# Nanobody mutations at the Asp site of arsenate reductase ArsC

An aspartate in a loop of the bacterial arsenate reductase ArsC is the hub of this site, with neighboring strand and helix residues forming the surface around it. The binder is a 113-residue nanobody. Every structure and binding effect here is a computed prediction, however plausible, and none has been measured.

Target sequence: MPGAPRVLFVCVENSCRSQLAEAFAIIHGDSMIEAKSAGSQPAGAINPKAAESMRELGYDLRSHRSKPLSSVLDTDYDIVVSMGCGDDLAAIRTEEVVTWDIPDPKQMNIDDFREVRDLIESQVKSLIAELSRGEEIED

Starting nanobody: DVQLQASGGGSVQAGGSLRLSCVASQNISRFFSMGWYRQVPGSQRERVALIAKRFTEYAGSVEGRFTISRDNAKNSIYLQMNNLKPEDSAVYYCRANSLRPYWGQGTQVTVSS

This is the structural model for those sequences.
Amino acid sequence: MPGAPRVLFVCVENSCRSQLAEAFAIIHGDSMIEAKSAGSQPAGAINPKAAESMRELGYDLRSHRSKPLSSVLDTDYDIVVSMGCGDDLAAIRTEEVVTWDIPDPKQMNIDDFREVRDLIESQVKSLIAELSRGEEIED
Amino acid sequence: DVQLQASGGGSVQAGGSLRLSCVASQNISRFFSMGWYRQVPGSQRERVALIAKRFTEYAGSVEGRFTISRDNAKNSIYLQMNNLKPEDSAVYYCRANSLRPYWGQGTQVTVSS
Repeated sequence: MPGAPRVLFVCVENSCRSQLAEAFAIIHGDSMIEAKSAGSQPAGAINPKAAESMRELGYDLRSHRSKPLSSVLDTDYDIVVSMGCGDDLAAIRTEEVVTWDIPDPKQMNIDDFREVRDLIESQVKSLIAELSRGEEIED
Repeated sequence: DVQLQASGGGSVQAGGSLRLSCVASQNISRFFSMGWYRQVPGSQRERVALIAKRFTEYAGSVEGRFTISRDNAKNSIYLQMNNLKPEDSAVYYCRANSLRPYWGQGTQVTVSS
């Protein structure tokens, strides 16, 4: 069979929400999924609170990059997850597009930022469970 | 299989208020987030308000005038809309977010000058 399902996480800047989602997909997905992220208007840098909040979990976001959508067009995706309003995803080849409405944590203090991080982790774990065809019960 | 029933739309003069309700067929604590969206013919749906745990987020055009709230005991979310303007006229939809979204049927809000 072909390799693991391919997932793309997209937000506007690719500095926060989509980077957190990609990181959690790497942490929890192991060999079960391939994950990337990109931005429709990439910031060019990782949000410092995102980097700090993930360092607390033992994950180094400094290895990640804020990237444009053009950098991820060479792959066919099984699912694209949009985490921002108004993204134009027409150039992305994918079987399915879903939208996760998640509060923008960019202006939140670090404690509130951690809460949004944890929401994203929970949703990514649910996605991985569905893609692996486990018998997990939905929340 | 989740059903969402939106209600509370109607006609009101500018400056007036309306309260929209959305009742879910399942426990709403199961959803990652819930929200209200609106659509004017010929345009894409616009997110108006979002609630996730204790966090709320509003479109700039409605901030200070609209309030989203949640009542887990009644499996419901609400949108209190105050100081309504003609540009708030639209079909309003509730949405529940899990791995994939669930949409309610629309309820029409019409604000006349």

Numbering runs sequentially along each chain and follows no antibody scheme. At the start, the nanobody's Ser33, Tyr37, Arg47 and Arg95 converge on that aspartate, the target's Asp101. CDR2 lies against the target's Asp112 to Leu119 stretch, and CDR3 reaches toward its Gln123 to Glu130. Each step mutates the parent, meaning the best design so far, and is judged against it.

## Step 1: R30I

Arg30, in CDR1, has no steady contact with the target. In terms of predicted binding, R30I is a large step backward, and it is dropped. The variant has no reliable docked position. No lost contact explains this, though the arginine may support the loop's shape or contribute charge toward an acidic target.

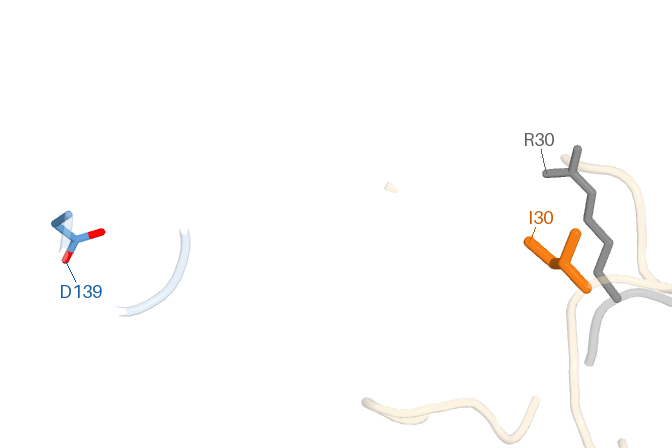
R30I near the target's Asp139, with the old side chain gray, the new one orange and target residues blue. Each close-up shows one of several predicted models, with close polar atoms joined by dashes; some don't hold up in repeat predictions, and the text doesn't count them.

## Step 2: E57K

Glu57, in CDR2, hydrogen-bonds to the backbone of the target's Asp104. The E57K variant is predicted to perform far worse than the parent and is set aside. Its placement on the target becomes uncertain. A carboxylate can accept a hydrogen bond from a backbone amide and lysine cannot, which probably matters more than any attraction to nearby acids.

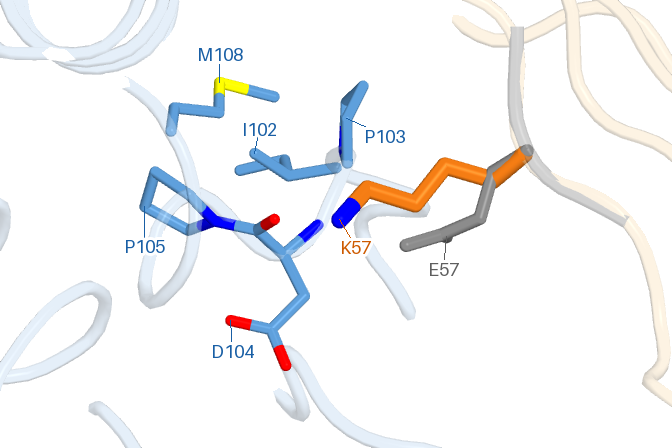
E57K, laid onto the parent's pose, beside the target's Pro103, Asp104 and Pro105.

## Step 3: F55S

Phe55, in CDR2, rests against the target's Met108, Asp112, Glu115 and Val116. The modeled complex suggests that F55S greatly loosens binding, so phenylalanine stays. No convincing arrangement emerges. Serine is presumably too small and polar to cover the methionine and valine.

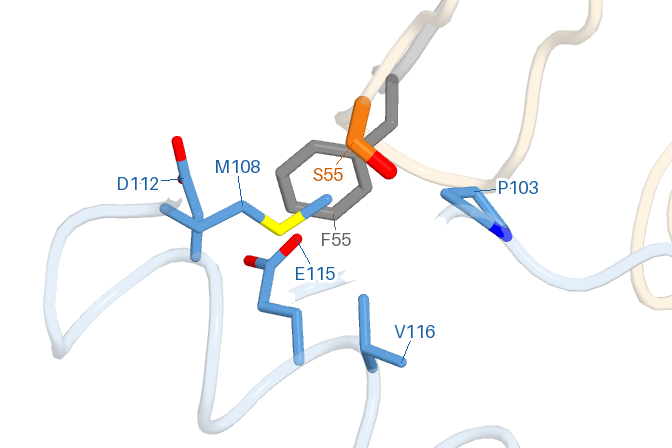
F55S with the target's Pro103, Met108, Asp112, Glu115 and Val116.

## Step 4: F32Y

Phe32, in CDR1, sits against the target's Ile102, Leu119 and Gln123. Predicted binding with F32Y worsens sharply, and the mutation is discarded. The nanobody no longer settles in a clear position. Tyrosine adds only a hydroxyl, so this largely nonpolar patch likely lacks either room or a partner for it.

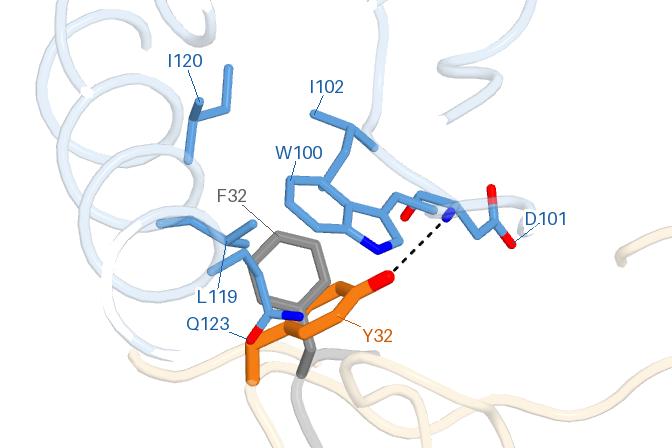
F32Y among the target's Ile102, Leu119, Ile120 and Gln123.

## Step 5: R100N

Arg100, in CDR3, forms salt bridges with the target's Glu96 and Glu130. Introduced into this parent, R100N gives a predicted affinity that is badly compromised, and it is not kept. The model cannot place the variant with confidence. Neutral asparagine gives up the salt bridges, and in this sequence apparently nothing makes up for them.

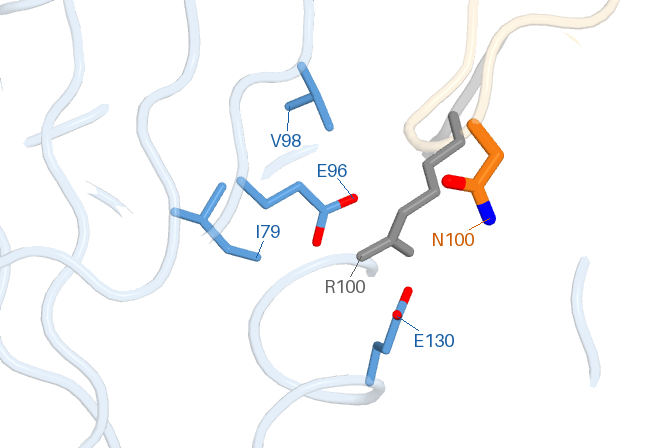
R100N, laid onto the parent's pose, near the target's Glu96, Val98 and Glu130.

## Step 6: R54M

Arg54, in CDR2, pairs with the target's Asp112 and Glu115. R54M is predicted to make a much poorer binder, and the parent stands. The variant finds no dependable binding mode. Methionine keeps a long side chain but has no charge, which suggests that these acids need a cation.

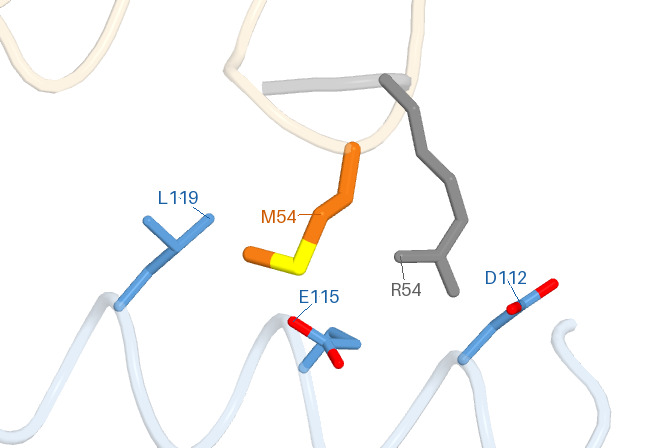
R54M, laid onto the parent's pose, facing the target's Asp112, Glu115 and Leu119.

## Step 7: L99Y

Leu99, in CDR3, lies against the target's Leu127 and Glu130, and its backbone hydrogen-bonds to the target's Trp100. For modeled binding, L99Y is a major setback and goes no further. The complex is too uncertain to read for contacts. A rigid ring with a polar tip may fit poorly where a branched aliphatic side chain meets the helix.

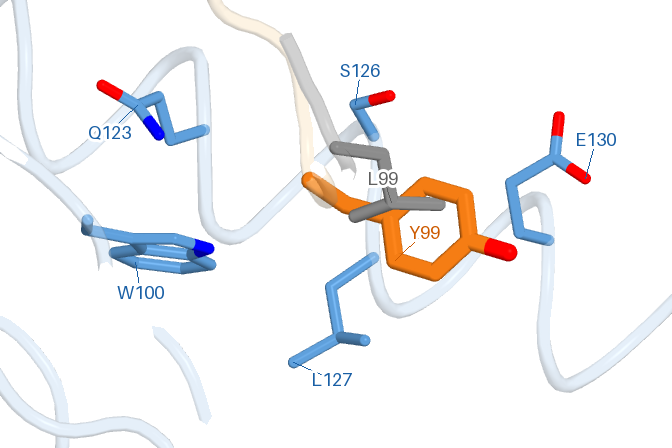
L99Y with the target's Trp100, Ser126, Leu127 and Glu130.

## Step 8: R54K

The nanobody's Arg54 makes salt bridges to the target's Asp112 and Glu115. The R54K variant performs better than the parent in the prediction and becomes the new parent.

Lys54 keeps the same salt bridges. Nearby, the nanobody's Glu57 comes to rest on the target's Pro103, while its Leu50 loses touch with the target's Ile102. Together with R54M, this points to positive charge as the requirement. The smaller lysine head may let CDR2 settle more comfortably, but the contacts do not establish that.

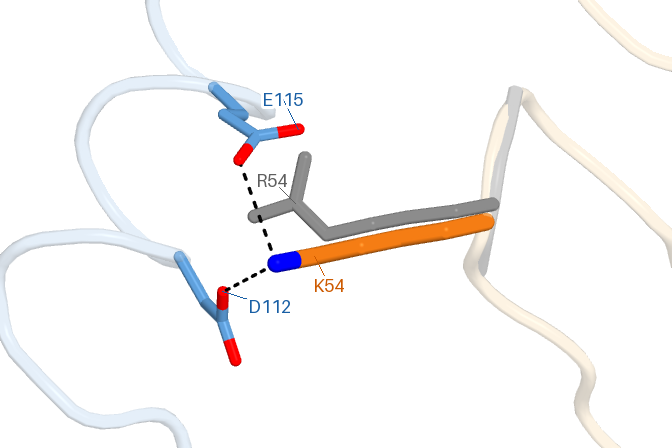
R54K opposite the target's Asp112 and Glu115.

## Step 9: K53F

Lys53, in CDR2, leans on the target's Leu119. The model suggests that K53F loosens binding, so lysine is retained. Phe53 lies against the target's Glu115 instead of the leucine. The ring thus misses the hydrophobic partner, and the mutation removes a positive charge beside an acidic patch. Either could account for the loss.

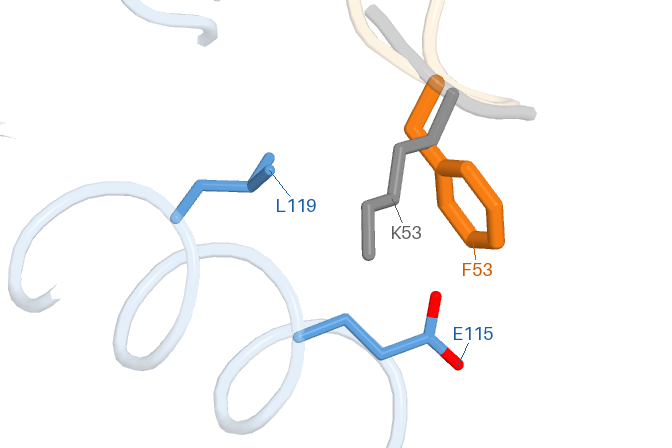
K53F beside the target's Glu115 and Leu119.

## Step 10: P101S

The nanobody's Pro101, in CDR3, makes no lasting contact with the target. Computed binding with P101S improves, and the mutation joins R54K in the parent.

Ser101 only grazes the target's Thr99, and the gains lie elsewhere. The nanobody's Asn97 hydrogen-bonds to the backbone of Thr99, its Arg95 presses against that threonine, and its Phe32 reaches the target's Trp100. Removing proline's backbone constraint probably lets CDR3 lie more closely along the target's strand.

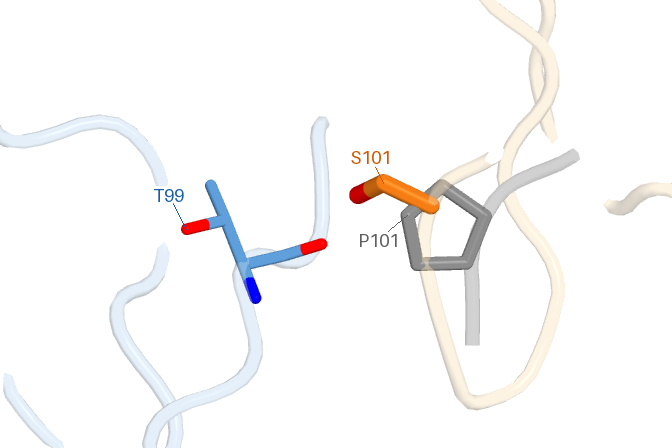
P101S near the target's Thr99.

## Step 11: S33T

Ser33, in CDR1, hydrogen-bonds to the backbone of the target's Asp101. With S33T, the expected affinity is reduced, and serine stays.

Thr33 loses that bond and only brushes the target's Asp101 and Leu119. The nanobody's Phe32 shifts from the target's Trp100 and Ile102 toward Ser122 and Ser126. Its Ala52 leaves the target's Pro103, and its Phe55 picks up Leu119. The extra methyl group seems to crowd a tight spot and displace the neighbors.

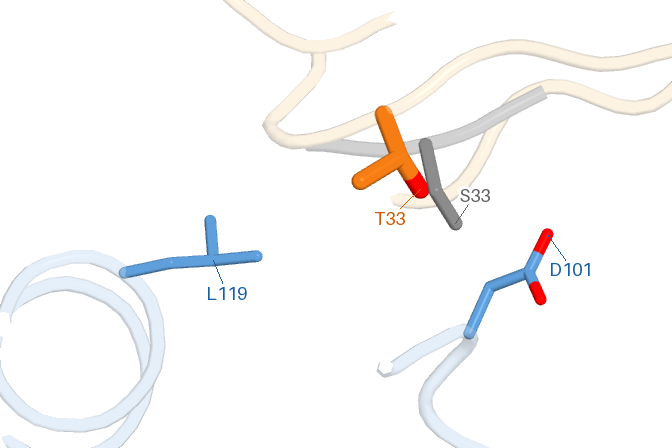
S33T with the target's Asp101 and Leu119.

## Step 12: F55W

In this parent, the nanobody's Phe55 covers the target's Pro103, Met108, Asp112, Glu115 and Val116. F55W is modeled as a far poorer binder and is left behind.

Trp55 touches the same residues. The nanobody's Leu50 loses the target's Pro103, and its Phe32 gains the target's Asp101. These small shifts do not explain so large a drop. With serine also disfavored, the patch appears sized for phenylalanine.

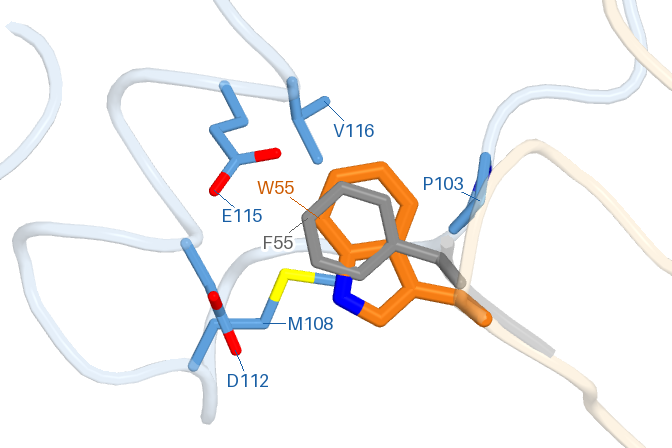
F55W against the target's Pro103, Met108, Asp112, Glu115 and Val116.

## Step 13: E57R

The nanobody's Glu57 holds its hydrogen bond to the backbone of the target's Asp104. In predicted binding, E57R falls well short of the parent and is rejected. As with lysine, no trustworthy docking results. Neither cation can accept a hydrogen bond, which supports the idea that this position needs an acceptor.

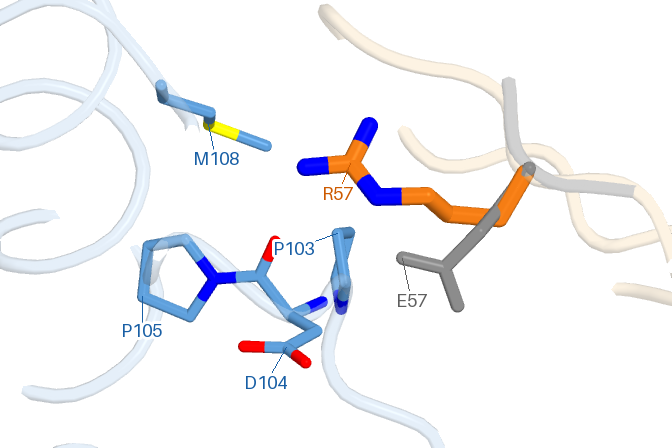
E57R, laid onto the parent's pose, beside the target's Pro103, Asp104, Pro105 and Met108.

## Step 14: L99H

The nanobody's Leu99 now contacts the target's Ser126, Leu127 and Glu130, with its backbone still bonded to the target's Trp100. The L99H variant is expected to perform far worse than the parent, so leucine remains.

His99 keeps the backbone bond and both touches and hydrogen-bonds to Glu130, but it loses Ser126 and Leu127. The new polar contact apparently cannot replace the hydrophobic one, consistent with the result for tyrosine.

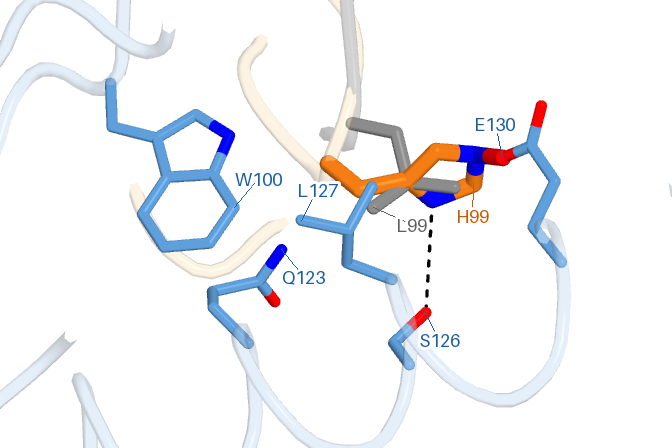
L99H with the target's Trp100, Ser126, Leu127 and Glu130.

## Step 15: N97W

Asn97, in CDR3, hydrogen-bonds to the backbone of the target's Thr99 and Asp101. The modeled complex indicates that N97W weakens binding severely, and it is not carried forward.

Trp97 spreads over the target's Trp100, Asp101, Ile102 and Gln123 without asparagine's hydrogen bonds. The nanobody's Phe32 and Leu99 both lose their contact with Trp100, and its Arg100 loses the salt bridge to the target's Glu96. The indole probably wedges into a space that suits a small polar group.

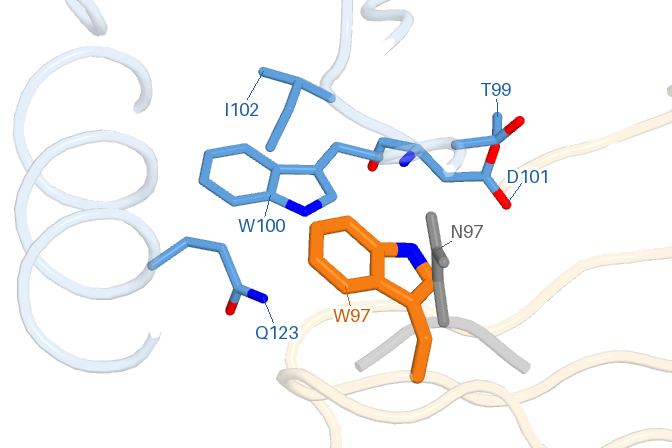
N97W among the target's Thr99, Trp100, Asp101, Ile102 and Gln123.

## Step 16: R100N

The nanobody's Arg100 bridges to the target's Glu96 and Glu130, in a parent that now carries R54K and P101S. Predicted binding with R100N improves, and this variant becomes the parent.

Asn100 hydrogen-bonds to the backbone of Glu138 in the target's C-terminal tail. The nanobody's Ser33 and Arg47 close in on the target's Asp101, while its Leu99 gives up the backbone bond to the target's Trp100. The same mutation was strongly disfavored in step 5, so its effect depends on context. Neighboring Ser101 plausibly frees the loop to reach the tail, but no variant separates its influence from that of Lys54.

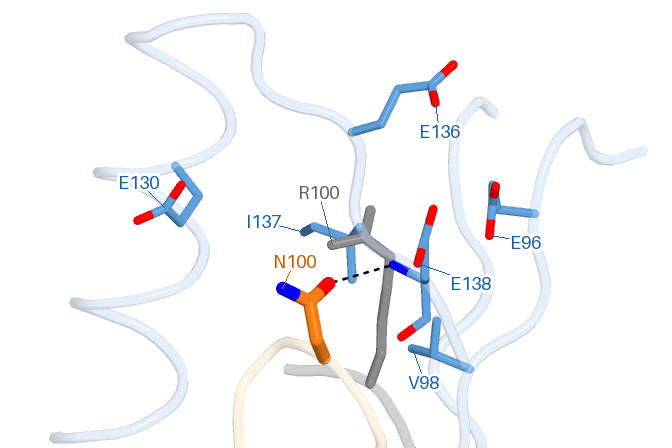
R100N with the target's Glu96, Glu130, Glu136, Ile137 and Glu138.

## Step 17: S98W

Ser98, in CDR3, hydrogen-bonds through its backbone to the target's Gln123. S98W leaves the computed affinity heavily compromised, and the parent is unchanged.

Trp98 keeps that bond and adds contact with the target's Ser126. The nanobody's Leu99 and Asn100 gain packing on the target's Ile137 and Glu138, respectively, while its Arg47 no longer packs against the target's Asp101. The contacts give no clear cause for the drop, though the bulky ring may strain the loop.

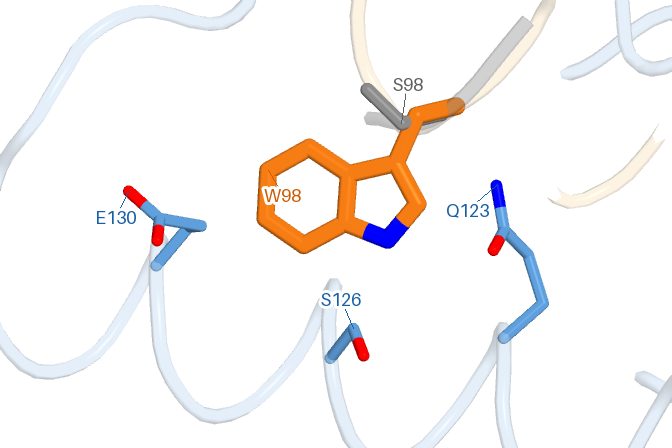
S98W near the target's Gln123, Ser126 and Glu130.

## Step 18: K53F

With CDR3 now altered, the nanobody's Lys53 still rests on the target's Leu119. K53F is predicted to be a far poorer binder than this parent and is not adopted.

Phe53 hardly reaches the target's Glu115 or Leu119, and the nanobody's Ser33 loses its packing on the target's Asp101. As in step 9, the ring seems unable to replace lysine's flexible chain and charge, and here the cost is larger.

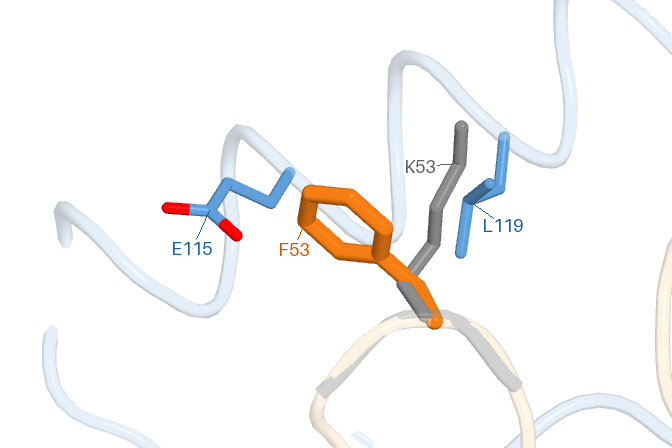
K53F with the target's Glu115 and Leu119.

## The resulting design

The best design is the step 16 variant, carrying R54K, R100N and P101S. It is predicted to bind far better than the starting nanobody, and its interface is modeled with confidence.

Final nanobody: DVQLQASGGGSVQAGGSLRLSCVASQNISRFFSMGWYRQVPGSQRERVALIAKKFTEYAGSVEGRFTISRDNAKNSIYLQMNNLKPEDSAVYYCRANSLNSYWGQGTQVTVSS

In this complex, the nanobody's Ser101 makes a backbone-to-backbone hydrogen bond with the target's Glu138 and bonds to the target's Asp139, which also pairs with the nanobody's Arg95. Chain ends are often mobile, so these tail contacts deserve some caution.

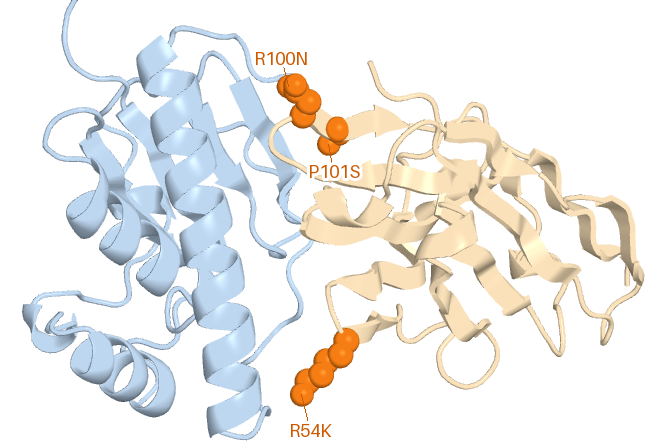
The whole final complex, with the target pale blue, the nanobody pale orange and the side chains that differ from the start as orange spheres.

## What this target wants from a binder

The predictions favor a close polar network around the target's Thr99 and Asp101, with small side chains at the nanobody's Ser33 and Asn97 bonding to the backbone. The nanobody's Tyr37, Arg47 and Arg95 also engage Asp101, although none was varied.

The hydrophobic contacts favor an exact fit. The nanobody's Phe32 suits the target's Ile102 and Leu119, its Phe55 suits Met108 and Val116, and its Leu99 suits Leu127. In CDR2, the models prefer lysine at 53, a cation at 54 (lysine over arginine) facing the target's Asp112 and Glu115, and glutamate at 57 for the backbone of the target's Asp104. In CDR3, they favor serine at 101 and, once Lys54 and Ser101 are present, asparagine at 100.

The predictions argue against added bulk at nanobody positions 33, 53, 55, 97 and 98, a small polar residue at 55, polar rings at 32 and 99, and cations at 57 despite the acidic surface. They also caution against replacing the nanobody's Arg30 with a hydrophobic residue simply because it has no steady contact.